The starting design was a 124-residue nanobody that found no well-defined seat on its target, the archaeal DNA-binding protein Mbur_0117. All structures and outcomes described here were predicted by computation, and none was measured.

Target sequence: MDDLEAIRQKRLAELQQQQSSPQNDAQAAYQQEQAQAERDEQVKAVLRQVMTPEARERLTRLRLSRKELVEQLESQLVMLAQNGRLQTKIDDEKLKVLLTQMQPQKRQTSITRM

Starting nanobody: QVQLQESGGGLVQPGGSLRLSCAASGFTSGIIVDSWVRQAPEKGLEWVSTIISALGETYYKDSVKGRFTVSRDNAKNTLYLQMNSLKPEDAAQYYCARVTFERRGGKTHPVDLRGQGTQVTVSS

The two are predicted to dock like this:
């Protein structure tokens, strides 16, 4: 136990050897990365619980071309699920309706002002 | 800036019906969670019903199931609560509440809105 924590602390210091920063910057950056990874895993777990596999696969495909739209939808679904607002799984048909209603940047006005 | 305005409250006899409306100004392109909540004297806010736009899913507190119906007219941006078979315990100030989402600095944040309410009174 103590050896593993000592190794971890030494590893953090080594990764931040080029530190021009306070003594805890390396540990803070590491903790931030761990928190993000845990958040990402929580998002995936929630989406598996509230979406059918078919709907999740559609999001995966759509992410390749519409990353911002997919991230908006995922964030909103996770927040709704965590507040107990989603009681049935979102199937592919419901997902298509949501995607249609979430058309960001469709109202581009700057092009007409040239 | 989205604003919510309730209407349709009033005095009704037990067993009667009322239809509440909640008009929303402004447009939100994300998921919209609309709810009716109510507050009677000596009680805190009590959740009544929820509808999630685009999903068409509706949820009700057990004591109002079968008597209340929540619905939404997306074209009018208006939320409704049809209340049938009203009981004295349904008397309260009714509020519409909305959760929407906005992005700030690349992150999604929930935005909670509530109207000023409309009074429902049930008396024999």

Numbering ran sequentially along each chain, not by an antibody scheme. Each trial was compared with the parent sequence, meaning the best design up to that point.

Trial 1 made A54V in CDR2, where Ala54 had no assignable contacts. Predicted binding was essentially unaffected. The larger side chain left the pose unresolved and was not kept.

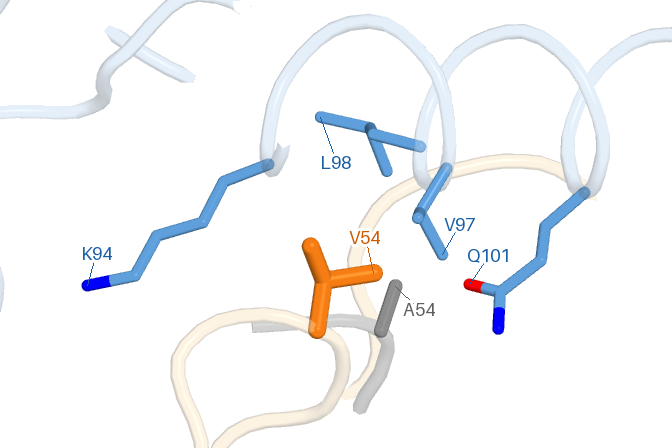
A54V near target Lys94, Val97, Leu98 and Gln101, with the old side chain gray, the new one orange and target residues blue. In every panel, a dashed line is a polar contact in that particular model; the text goes by what most predictions agree on, which may be fewer bonds.

Trial 2 made I52E, replacing a CDR2 isoleucine with no known partners. The variant showed a loss in predicted affinity. Its placement stayed uncertain, so no contact explained the cost.

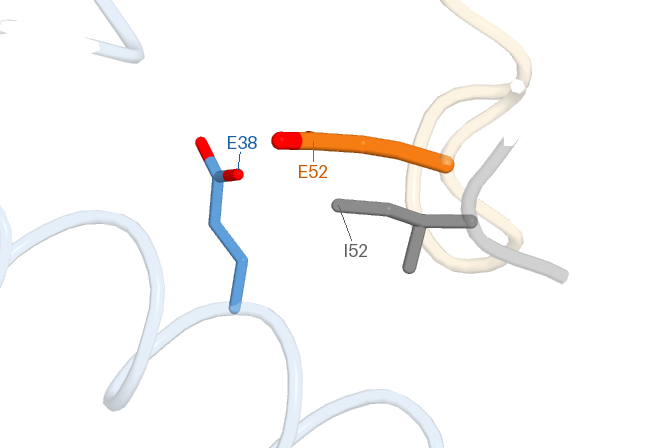
I52E near target Glu38, with the old binder laid onto the new pose.

Trial 3 made R103N in CDR3, where the contacts of Arg103 were likewise unknown. Against the parent sequence, it likely tied on binding. Removing the charge did not settle the pose, and Arg103 stayed.

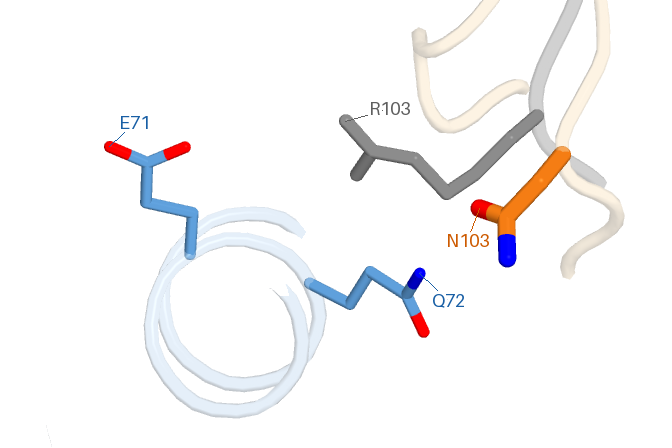
R103N near target Glu71 and Gln72.

Trial 4 made P110N at a CDR3 proline with no defined partners. The predicted consequence was weakened binding. No reliable contacts emerged, though losing the proline may have loosened the loop.

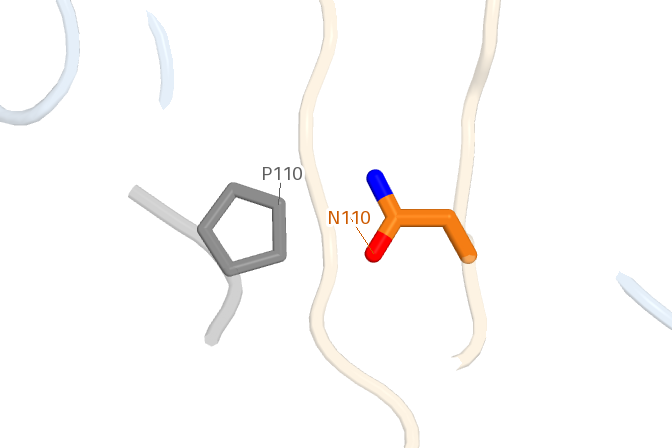
P110N, with the old binder laid onto the new pose and no target residue close enough to draw.

Trial 5 made T108L in CDR3, where Thr108 could not be placed against the target. Modelled binding suffered. The pose was still too uncertain to suggest why, and the starting design remained the parent sequence.

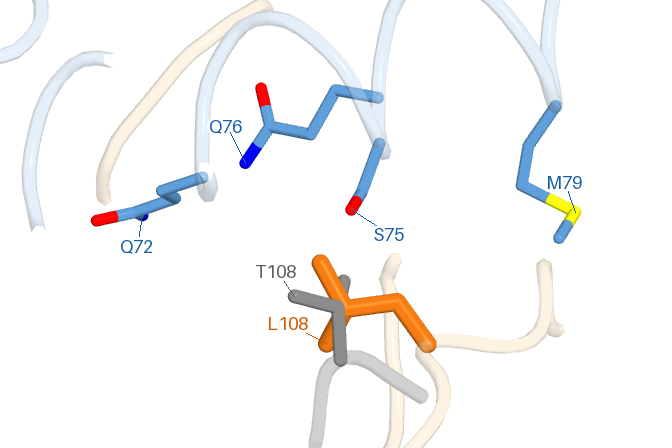
T108L near target Gln72, Ser75, Gln76 and Met79.

Trial 6 made V99F at a CDR3 valine with no assignable contacts. The variant showed a large gain in predicted affinity and became the parent sequence. A defined pose appeared, with Phe99 lying against target Leu80, Asn83 and Arg85, where a helix gave way to a loop. The broad ring probably anchored the nanobody by covering the leucine and neighbouring side chains beyond the reach of valine.

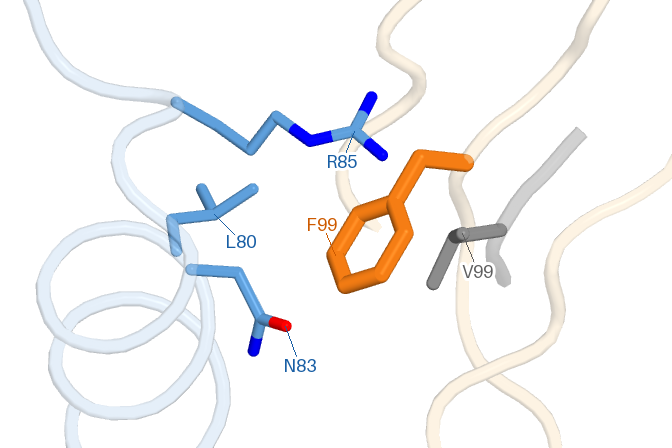
V99F near target Leu80, Asn83 and Arg85.

Trial 7 combined A54V and D112E. Ala54 had made a backbone hydrogen bond to target Gln101, and Asp112 in CDR3 a salt bridge with target Arg85. The pair likely tied with the parent sequence on binding and was not kept. Val54 rested on target Val97 and Leu98, while Glu112 preserved the bridge. Binder Ser29 gained a hydrogen bond to target Gln72 and binder Thr108 met target Ser75, but binder Glu57 lost its packing against target Lys94. These changes may have cancelled out.

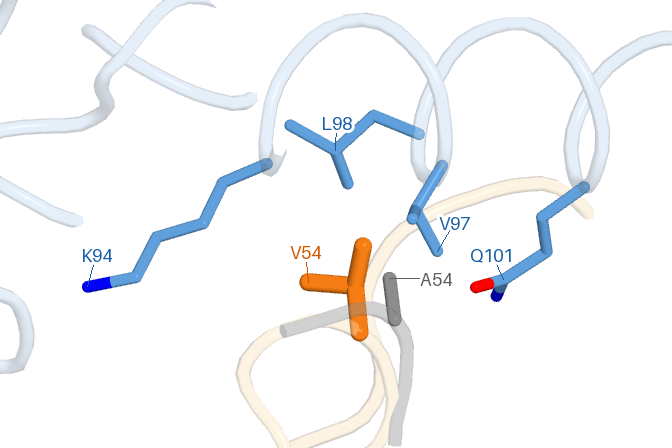
A54V near target Lys94, Val97, Leu98 and Gln101.

Trial 8 made F99L, removing the ring that covered target Leu80, Asn83 and Arg85. The computed consequence was weakened binding. Leu99 only grazed Leu80, and a new hydrogen bond from binder Glu57 to target Thr88 did not compensate. Hydrophobicity alone seemed insufficient without the ring's size and flat face.

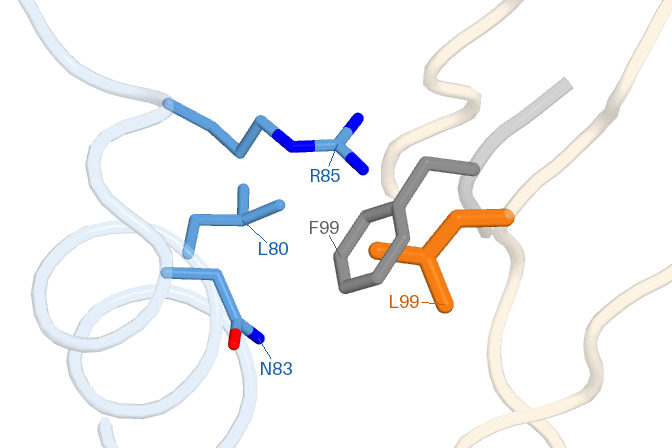
F99L near target Leu80, Asn83 and Arg85.

Trial 9 made F99D, exchanging the same ring for a short acid. Predicted binding suffered severely, and the pose became undefined. Although target Arg85 offered an opposite charge, aspartate probably could not replace the packing and would be costly to bury beside target Leu80.

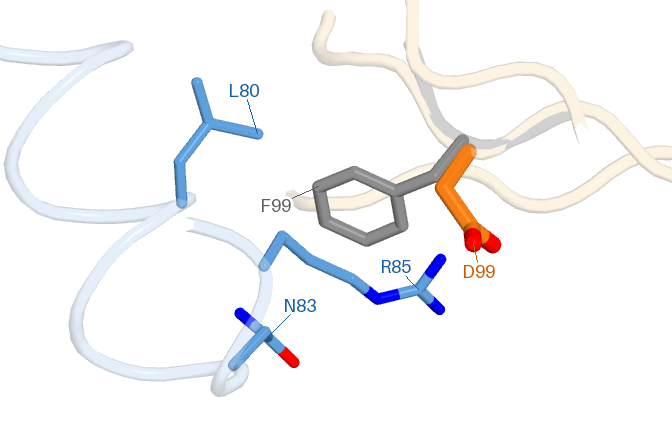
F99D laid onto the earlier pose, near target Leu80, Asn83 and Arg85.

Trial 10 combined V33W and L55Q. Val33 in CDR1 had brushed target Leu80 and Arg85, while Leu55 in CDR2 lay against target Lys94 and Leu98. The variant showed a large loss in predicted affinity and had no dependable pose. Tryptophan may have crowded the patch used by binder Phe99, or glutamine may have spoiled a nonpolar contact; the effects were not separated.

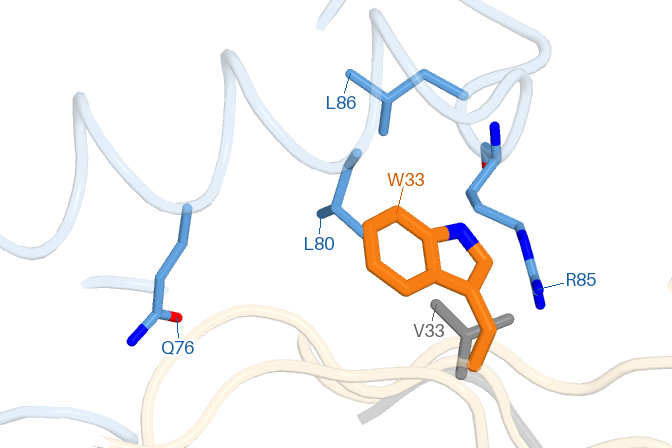
V33W laid onto the earlier pose, near target Gln76, Leu80, Arg85 and Leu86.

Trial 11 combined I31V and I52L. Ile31 in CDR1 had made a backbone hydrogen bond to target Gln76 and nestled among target Leu77, Leu80 and Leu98. Ile52 had only skimmed target Arg85. Against the parent sequence, the pair likely lost heavily on binding. The nanobody could no longer be placed reliably. Shortening Ile31 may have left a gap between the leucines of two target helices, although altered branching at binder position 52 could also have mattered.

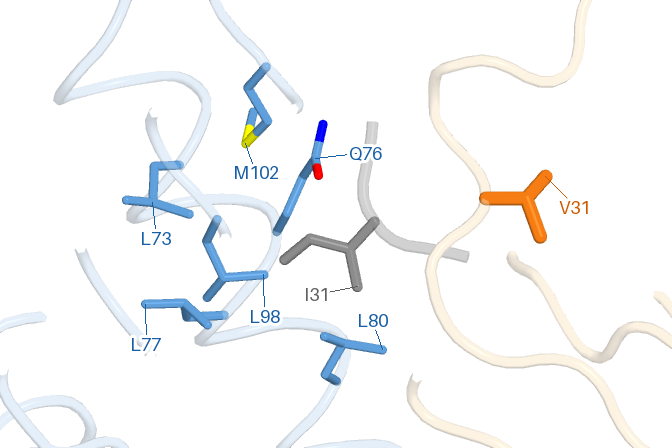
I31V laid onto the earlier pose, near target Gln76, Leu77, Leu80 and Leu98.

Trial 12 combined A54S and E57M. Ala54 had its backbone hydrogen bond to target Gln101, and Glu57 lay along target Lys94, forming a salt bridge with it. The predicted consequence was strengthened binding, and both mutations entered the parent sequence. Ser54 made a backbone-to-backbone hydrogen bond with target Leu98, Met57 packed against target Ile90 and Lys94, and binder Leu55 also reached Ile90. Added nonpolar packing and a reseated CDR2 may have outweighed the lost salt bridge, but neither mutation could be credited alone.

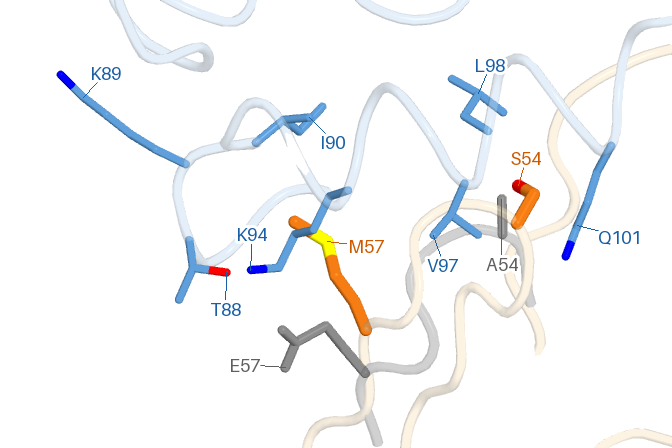
E57M and A54S near target Thr88, Ile90, Lys94, Leu98 and Gln101.

Trial 13 combined F101L and R103L in CDR3. Phe101 had covered target Gln76, Met79 and Leu80, whereas Arg103 scarcely reached target Gln72. Modelled binding suffered greatly, and no clear pose remained. Losing the ring from the helix face seemed the likelier cause, given the arginine's marginal contact, but it was not tested separately.

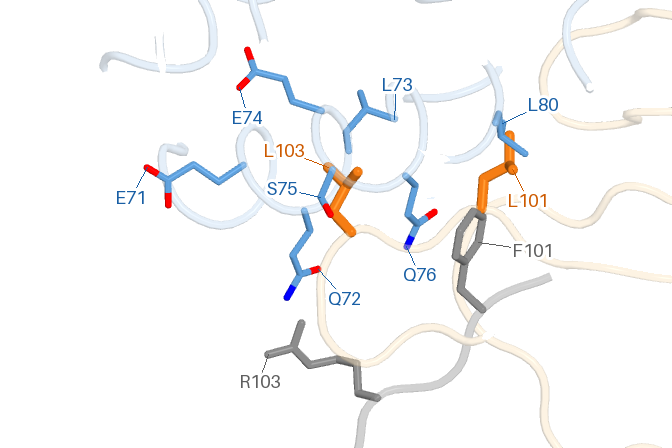
R103L and F101L laid onto the earlier pose, near target Gln72, Ser75, Gln76 and Leu80.

Trial 14 combined T58I and F99R. Thr58 in CDR2 had no consistent contact, while Phe99 sat on target Leu80, Asn83 and Arg85. The variant showed a large loss in computed affinity. Ile58 found no steady partner, and Arg99 only brushed Asn83. The pose shifted, breaking the bond from binder Ser54 to target Leu98 and lifting binder Met57 off target Ile90 and Lys94. Placing a positive charge near Arg85 while removing the ring plausibly unseated the interface.

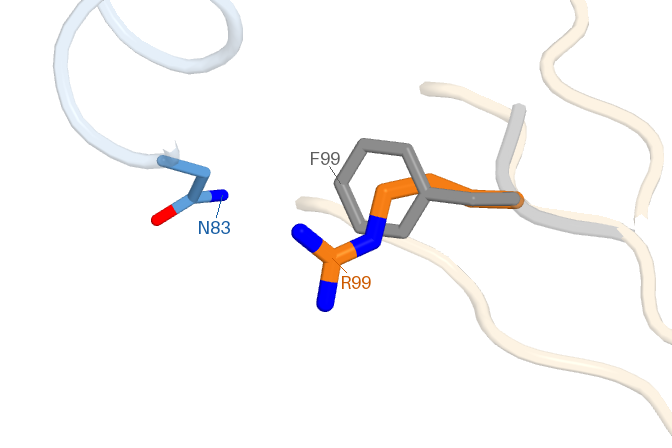
F99R near target Asn83, with the old binder laid onto the new pose.

Trial 15 combined S54F and T108Q. Ser54 had shared its backbone bond with target Leu98, and Thr108 had lightly touched target Ser75, Gln76 and Met79. The pair likely lost to the parent sequence on binding. Phe54 leaned on target Leu98 and Gln101 without that bond, while Gln108 met target Gln72 and Gln76, hydrogen bonding to the latter. The bulky ring may have held the backbones apart, costing more than the new contacts returned.

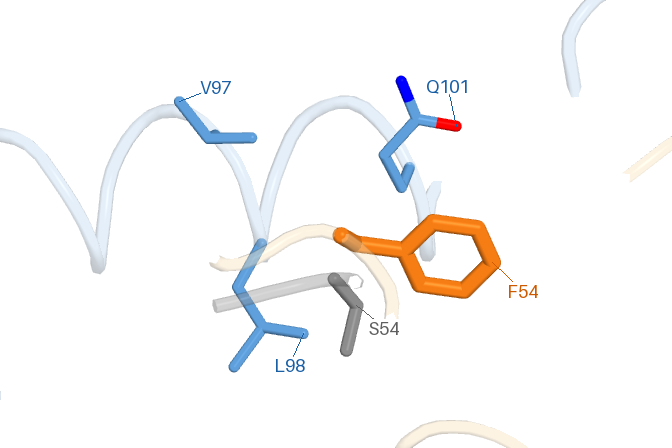
S54F near target Val97, Leu98 and Gln101.

Trial 16 combined T108L and D112E. Thr108 had grazed target Ser75, Gln76 and Met79, and Asp112 had paired with target Arg85. The modelled consequence was strengthened binding, and both mutations were carried forward. Leu108 and binder Ile31 now packed against target Gln76, while Glu112 kept the salt bridge. T108L had hurt before a pose existed, and D112E had tied alongside A54V, so the benefit probably depended on their pairing or on the surrounding interface.

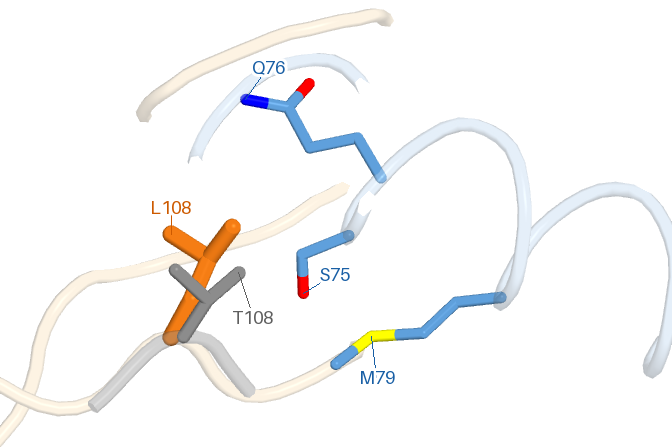
T108L near target Ser75, Gln76 and Met79.

Trial 17 made S54V at the serine whose backbone bonded to that of target Leu98. Predicted binding suffered sharply. Val54 contacted target Val97, Leu98 and Gln101, but the hydrogen bond was gone. Valine had been tolerated in place of alanine earlier, so its branching perhaps conflicted specifically with the CDR2 arrangement adopted with Ser54 and Met57.

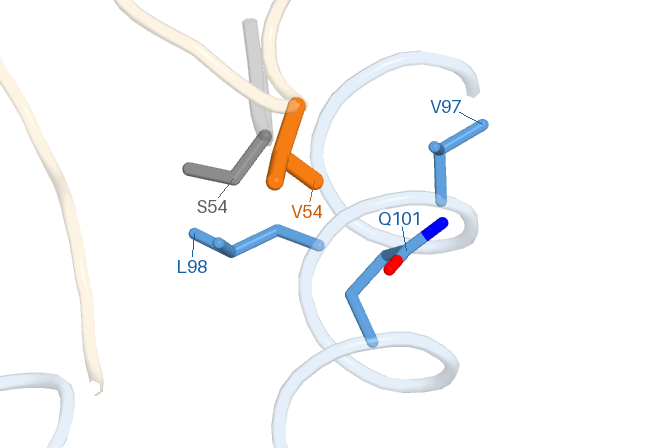
S54V near target Val97, Leu98 and Gln101.

The best design overall came from trial 16 and carried A54S, E57M, V99F, T108L and D112E. It was predicted to bind far better than the start, with moderate confidence in its interface.

Final nanobody: QVQLQESGGGLVQPGGSLRLSCAASGFTSGIIVDSWVRQAPEKGLEWVSTIISSLGMTYYKDSVKGRFTVSRDNAKNTLYLQMNSLKPEDAAQYYCARFTFERRGGKLHPVELRGQGTQVTVSS

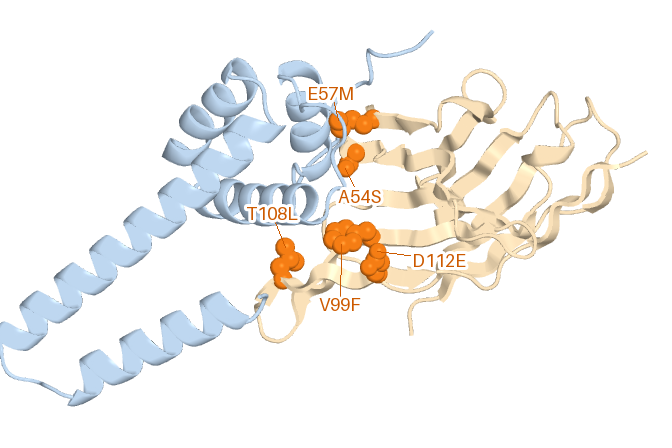
The final complex, with the target pale blue, the binder pale orange and side chains that differ from the start as orange spheres.

Taken together, the predictions favored a binder that covered target Leu80 and Leu98 and reached the loop between their helices. The clearest requirement was phenylalanine at binder position 99, against target Leu80, Asn83 and Arg85. Binder Phe101 and Ile31 extended the nonpolar cover, and Leu55 and Met57 carried it to target Ile90, although the evidence for these came from paired mutations. Binder Val33 rested on target Arg85, and binder Leu108 on target Gln76.

The favored polar features were a small serine at binder position 54 with its backbone bonded to target Leu98, and an acid at 112 facing target Arg85. Binder Tyr59, never mutated, hydrogen bonded to target Thr88 and the backbone of Gln87. The predictions disfavored smaller or charged residues at binder position 99, and branched or bulky ones at 54 once the bond to Leu98 had formed. They also disfavored the pairs that trimmed Ile31 or Phe101, or that enlarged Val33 while making Leu55 polar.